The target was Terminase B from Methyloceanibacter marginalis, in a sequence that may represent a single domain. Its site consisted of an exposed β-strand and the helices flanking it, and the binder was a 63-residue miniprotein. Every structure was computed rather than measured, as was every verdict on whether a change strengthened, weakened or maintained binding.

Target sequence: MDADVSWQKAWAESRDDPLRFVTGVLGAQPEPWQSQALEAIGKHDRVSIRSGHGVGKTTLQAWLVLWFMLTRSSCKIPVAANSQSQLRDTIWPEIAKWHRKLPAPLREKIEVQAERVVLLTNPEGSFAVRRTASKDNPEALQGFHADNLLFLIDEASGIDDVVFEVGLGALSRPARRLS

Starting binder: MSPDEDYDLIIQLFNGRISESEFFRLVRERNREHGRNRRYRVDRSEGLTIVETDDFVAIDINI

The predicted pose of the binder on its target:
């Protein structure tokens, strides 16, 4: 009867509550803006976060990947950034860091690979995948179909600001055309 | 396409190009012109501006 039992309750309650997952399963202490972003993502289908450089949105991305994969039976999570080096050198290592902080039963369900993060019981139906994508080549994000979709898009829009977008979707109907 | 019908106005608000009262006035004008009923809440706190509607949230972090 120790703290390990309390993470199972947090996990069970976290499907629509990523803040609960981050605090109760990962044991993290979000900054106030991260808490507000997590609350918004739990309540709304689309969240756009604008910031200056150096705000540290990489940790938020890692938390969302693990939360979504561990609270849905199947899912696809395109993780998009402007460059492969950003994905390889910042985002993926952060995912690996927080993967190791999961309670062992959850950690054992997930494998962090070079190009994907997979749920081992369903690696073709439940994964996050890295993509380079921007306004200039949006087609890299087309063609994803899953019962549970989470788009994480990190776009640099200029020297002074960065936009990070989160989009939640469900596939039981044809997707609306983006224009 | 943008994540919200009034994203251009939200960005102008974040940039200080329009005031909060101007933002609400322009939204009301668009509602009348297009027969829509979009409503927004704007919260300002230390270092954060949050614009919220039912299905979308925009957060501006001024650090």
């Amino acid at each position: 009867m120790d703290a390990d039992v309390s993470w199972q309750k947090a996990w069970a309650e976290s499907r629509d509550d990523p803040l609960r997952f981050v605090t109760g399963v990962l044991g993290a202490q979000p900054e106030p803006w991260q808490s507000q972003a997590l609350e918004a993502i739990g309540k709304h289908d689309r969240v756009s976060i604008r910031s200056g450089h150096g705000v540290g949105k990489t940790t938020l991305q890692a938390w969302l990947v693990l939360w979504f994969m561990l609270t849905r039976s199947s899912c696809k999570i395109p993780v998009a950034a402007n460059s492969q080096s950003q994905l390889r050198d910042t985002i993926w290592p952060e995912i690996a860091k927080w993967h190791r902080k999961l309670p062992a039963p959850l950690r054992e369900k997930i494998e962090v690979q070079a190009e994907r993060v997979v749920l081992l019981t369903n690696p073709e139906g439940s994964f996050a995948v890295r993509r380079t994508a921007s306004k200039d080549n949006p087609e890299a994000l087309q063609g994803f179909h899953a019962d549970n979709l989470l788009f994480l898009i990190d776009e640099a829009s200029g020297i002074d600001d960065v936009v990070f977008e989160v989009g939640l979707g469900a596939l039981s109907r044809p997707a609306r055309r983006l224009s | 396409m943008s994540p919200d019908e009034d994203y251009d106005l939200i960005i102008q608000l974040f940039n200080g190009r329009i005031s909060e009262s101007e933002f609400f006035r322009l939204v009301r004008e668009r509602n009348r012109e297009h027969g829509r009923n979009r409503r927004y809440r704007v919260d300002r706190s230390e270092g954060l501006t949050i614009v919220e509607t039912d299905d979308f949230v925009a957060i501006d972090i001024n650090i």

In the starting model, binder positions 57, 59 and 61 paired through their backbone with the target strand, R46 to S51. The binder's first helix lay over S48 and R50, while its second strand met W33, Q36 and H44. Below, binder residues are identified by position, and names such as R50 belong to the target.

The first variant changed Y to F at position 7 and S to E at position 21. The tyrosine had hydrogen-bonded to S48, while the serine had no lasting contact. The pair was predicted to boost binding and was carried forward. The binder shifted, with the phenylalanine grazing L168, position 11 settling against D161 and the glutamate remaining free. Shedding the hydroxyl may have suited the nonpolar surface near L168, though neither swap was tested alone.

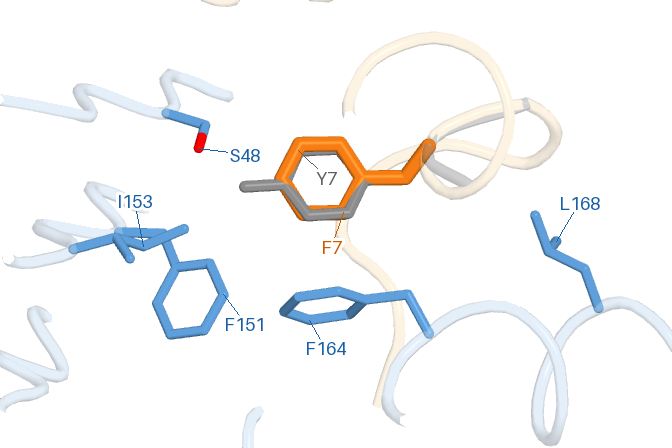
Y to F at position 7 near S48, F164 and L168, with the old side chain gray, the new one orange and target residues blue. Dashes in these pictures mark polar contacts in a single prediction; the text goes by what most predictions agree on, which may be fewer bonds.

Next came D to E at position 8, I to M at position 11 and N to G at position 62. The isoleucine had packed against D161 and F164; the aspartate had only brushed E165, and the asparagine K57 and E155. This variant underperformed badly in silico. Methionine merely skimmed R50 and V163, the other new residues made no steady contact, and position 63 let go of W33 and K57. Poorer helix packing and a glycine-loosened tail were both plausible causes.

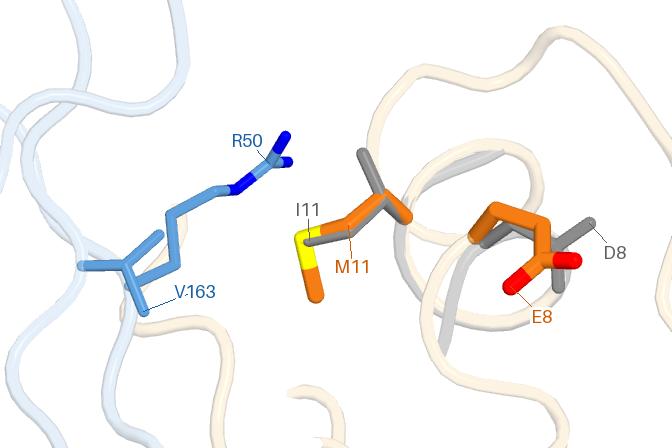
I to M at position 11 and D to E at position 8, with R50 and V163.

Another variant combined E to D at position 5, D to Y at position 6 and I to K at position 11. Only the isoleucine, against D161 and F164, had been steadily engaged. The result was far less likely to bind, by the model, which could not place it reliably. Despite the acidic residues nearby, lysine was probably a poor cover for F164.

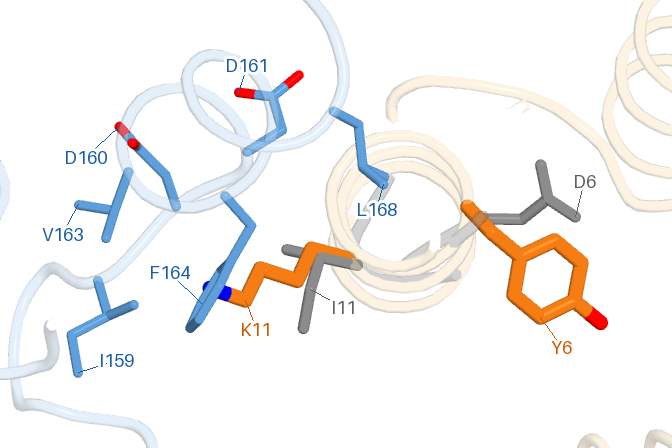
I to K at position 11 and D to Y at position 6, with D161, F164 and L168.

F to H at position 14 was paired with R to M at position 32. The phenylalanine had rested on R50, and the arginine had no regular partner. These swaps were predicted to diminish binding. Neither new residue held the target, the binder moved, and position 15 lost its hydrogen bond to R50. An aromatic ring can lie against arginine's flat, charged end, and the smaller, more polar histidine apparently did this less well.

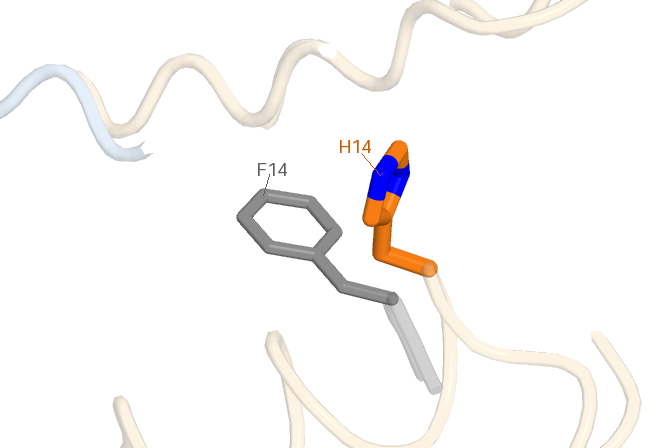
F to H at position 14, with no target residue near enough to be drawn.

F to Y at position 14 came with M to E at position 1 and D to K at position 54. Besides the ring's contact with R50, the old residues had offered only the aspartate's light touch on H44. In silico, the variant fell far behind, with no dependable pose. The added hydroxyl may have been hard to accommodate, or the altered charges may have been responsible.

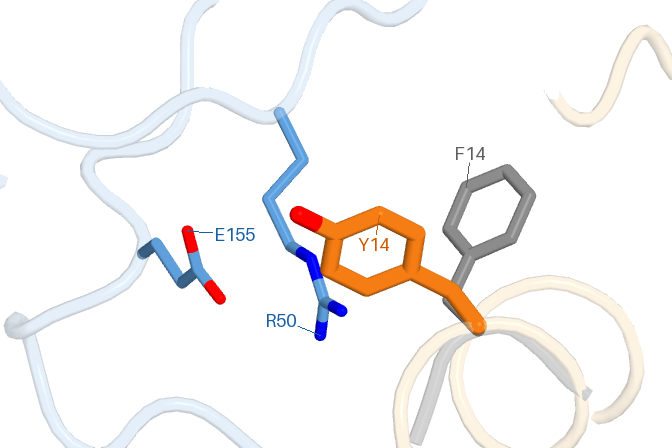
F to Y at position 14, with R50 and E155.

F to L at position 14 and L to K at position 48 replaced the ring on R50 and a leucine lying against W33 and Q36. Predicted binding dropped sharply, and the binder's placement became uncertain. Losing the flat ring and putting a charge beside W33 could each have contributed.

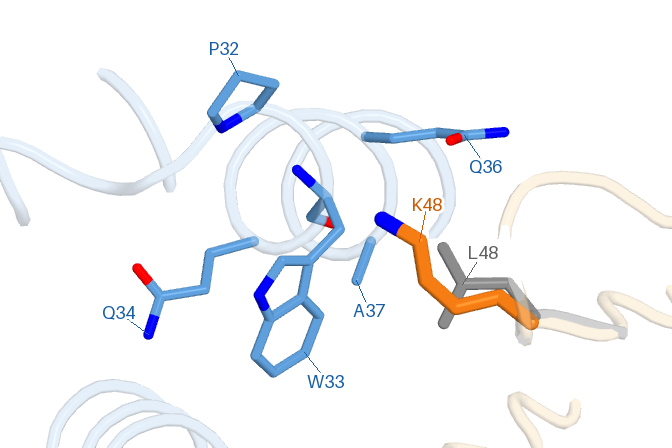
L to K at position 48, with W33, Q36 and A37.

The next swaps were S to F at position 2, N to D at position 37 and D to N at position 55. Of the old residues, only the aspartate had reached the target, glancing off H44 and R46. The variant outperformed the best design so far in silico and replaced it. The new asparagine hydrogen-bonded through its backbone to R46 and also bonded to the backbone of R173, while the other new residues stayed unengaged. An amide can donate hydrogen bonds where a carboxylate cannot, which may have helped, but its contribution was not isolated.

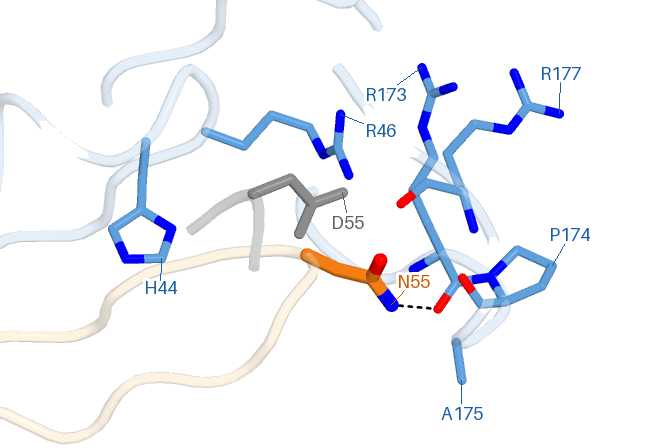
D to N at position 55, with H44, R46 and R173.

E to D at position 46 accompanied A to N at position 58. The glutamate had grazed W33, and the alanine S48 and L168. The model judged this variant much less likely to bind and found no convincing arrangement. Asparagine is a weak strand former, and its polar group probably sat poorly beside L168.

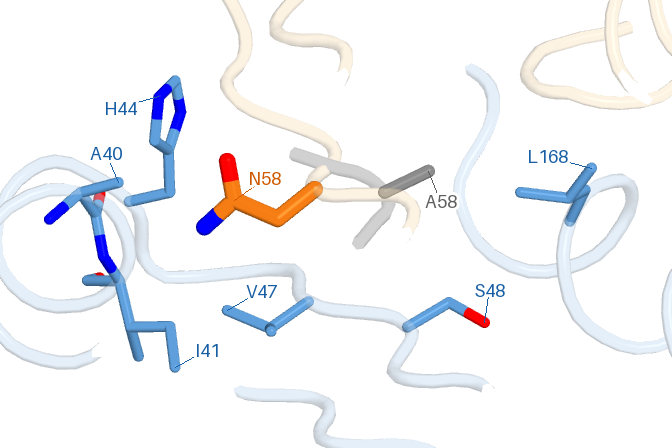
A to N at position 58, with V47, S48 and L168.

One variant joined I to W at position 10, I to L at position 59 and I to G at position 61. Position 10 had brushed L168. Along the paired strand, position 59 had packed on I41 and I49, and position 61 on W33, I49, S51 and K57. A steep loss of binding was predicted, with no trustworthy complex. Isoleucine's branching near the backbone favors strands, so both strand swaps may have weakened the pairing, with glycine also leaving a cavity.

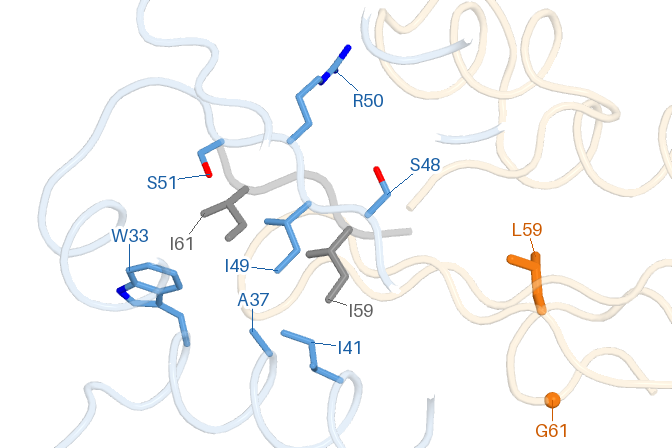
I to G at position 61 and I to L at position 59, with W33, I41 and I49.

F to K at position 14, R to N at position 17 and I to Q at position 61 followed. The ring had by then covered both R50 and F164, the arginine had been free, and the isoleucine had nestled by W33 and I49. This combination underperformed heavily in silico and could not be positioned with confidence. Lysine likely repelled R50, while glutamine brought polarity to a largely nonpolar recess.

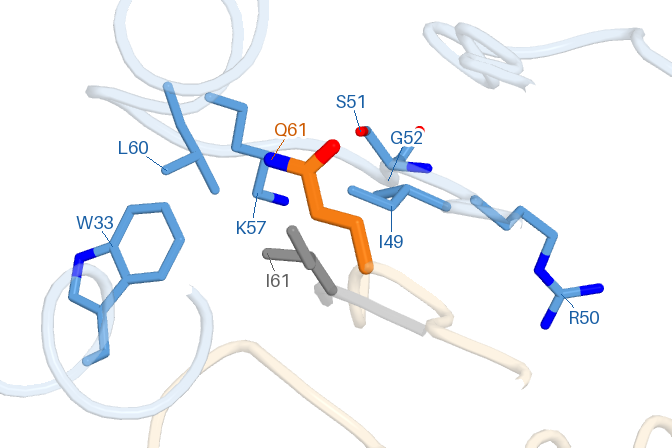
I to Q at position 61, with W33, I49 and S51.

Then came P to Y at position 3, T to N at position 53 and A to V at position 58. The proline had no persistent contact, the threonine had skimmed H44, and the alanine had scarcely reached S48 and L168. The variant was more likely to bind, by the model, and became the best design so far. Valine packed against L168, position 11 joined it there, and position 7 gained L171. As positions 3 and 53 found no new partners, the likeliest explanation was that the strand-favoring valine completed a hydrophobic cluster.

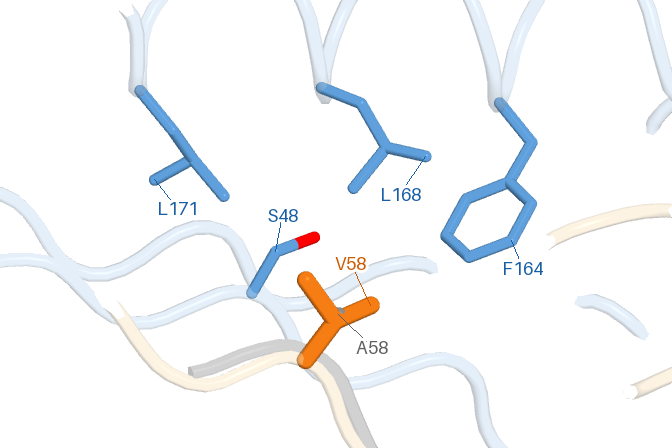
A to V at position 58, with S48, F164, L168 and L171.

D to A at position 8, E to P at position 46 and N to D at position 55 were tried together. The aspartate had lightly touched E165, the glutamate had no steady partner, and the asparagine had by this stage only grazed H44 and R46. Predicted binding was essentially unchanged, and the swaps were not kept. Contacts stayed as they were, suggesting that these positions were peripheral and that the amide at position 55 was dispensable in this setting.

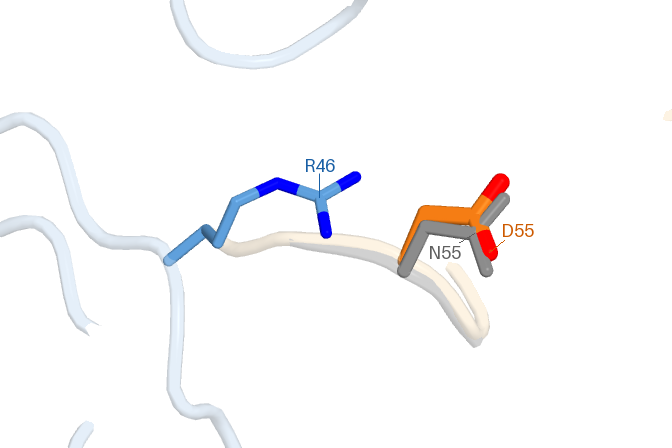
N to D at position 55, with R46.

A further variant carried R to K at position 17, L to M at position 48 and I to A at position 63. The arginine had brushed D161, the leucine had packed on Q36, and the isoleucine on W33. The model predicted greatly diminished binding. Methionine reached both W33 and Q36, but the lysine and alanine made no stable contact. The binder shifted, gaining R46 and E165 through position 2 while position 7 left L168, G169 and L171. The new contacts apparently could not make up for that hydrophobic packing.

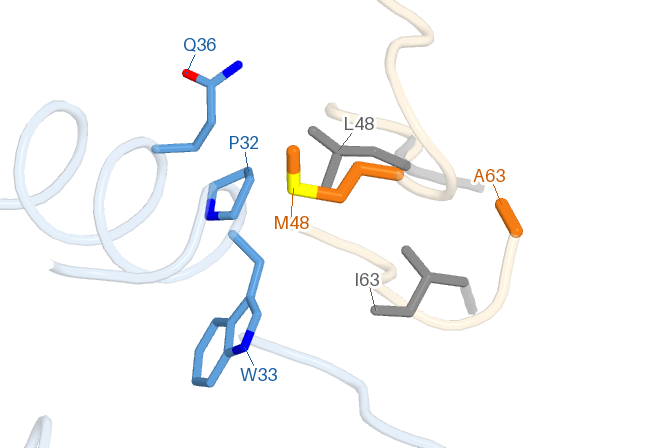
L to M at position 48 and I to A at position 63, with W33 and Q36.

V to I at position 58, D to N at position 60 and I to S at position 61 all fell in the pairing strand. The valine had packed on L168, the aspartate had formed a salt bridge with R50, and the isoleucine had met W33, I49 and S51. The variant was far less likely to bind, by the model, and its pose was unresolved. Removing the charge and shrinking position 61 probably both hurt, obscuring the effect of the milder swap at position 58.

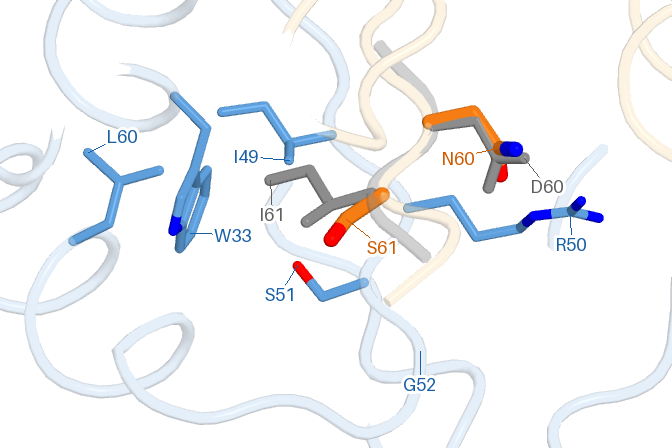
I to S at position 61 and D to N at position 60, with W33, I49 and R50.

I to W at position 11 was combined with N to H at position 55 and I to G at position 59. Position 11 had lain against D161, F164, E165 and L168, position 55 had grazed H44 and R46, and position 59 had packed on I41 and I49. In silico, this variant fared much worse, yielding no reliable complex. Tryptophan may have crowded the helix contact, and glycine probably undermined the strand.

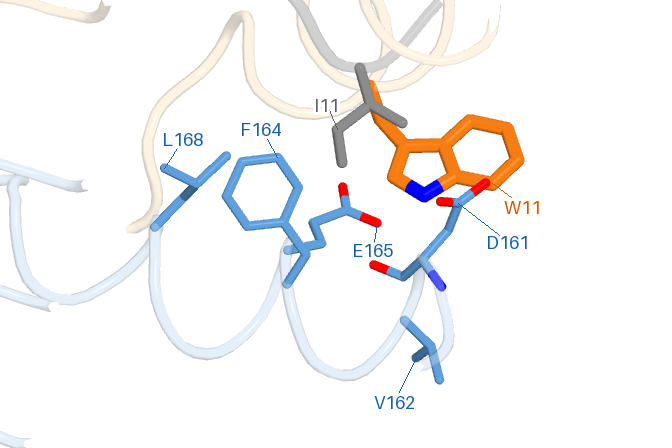
I to W at position 11, with D161, F164, E165 and L168.

The best design overall carried Y to F at position 7, S to E at 21, S to F at 2, N to D at 37, D to N at 55, P to Y at 3, T to N at 53 and A to V at 58. It far outperformed the starting binder in silico, and its interface was modelled with confidence.

Final binder: MFYDEDFDLIIQLFNGRISEEEFFRLVRERNREHGRDRRYRVDRSEGLTIVENDNFVVIDINI

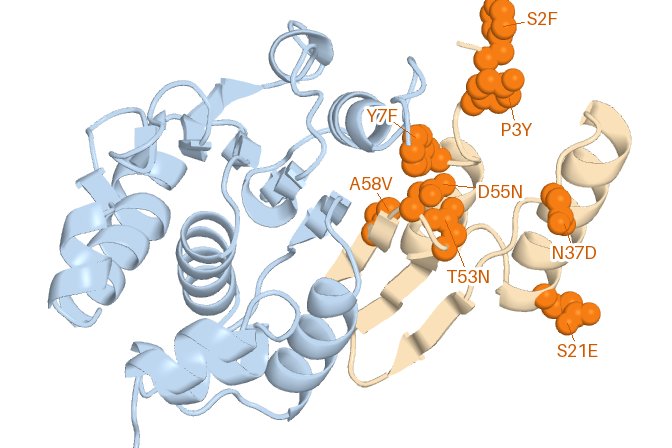
The final complex, with the target pale blue, the binder pale orange and side chains that differ from the start as orange spheres.

For this target, the predictions favored a binder strand paired with R46 to G52 and built from branched hydrophobic residues: valine at 57, valine at 58 against L168, isoleucine at 59 against I41 and I49, and isoleucine at 61 against W33 and I49. On the binder's helix, they favored phenylalanine at 7 and isoleucine at 11 over the surface formed by F164, L168 and L171. R50 was best served by phenylalanine at 14, a hydrogen-bonding asparagine at 15 and aspartate at 60, while nonpolar residues at 48, 50 and 63 covered W33, Q36 and A40.

Although the swaps always came in groups, the predictions consistently went against replacing the residues at 11, 14, 59 or 61. They suggested avoiding glycine or polar substitutes at the strand's hydrophobic positions, lysine at the packing sites, and much greater bulk at position 11.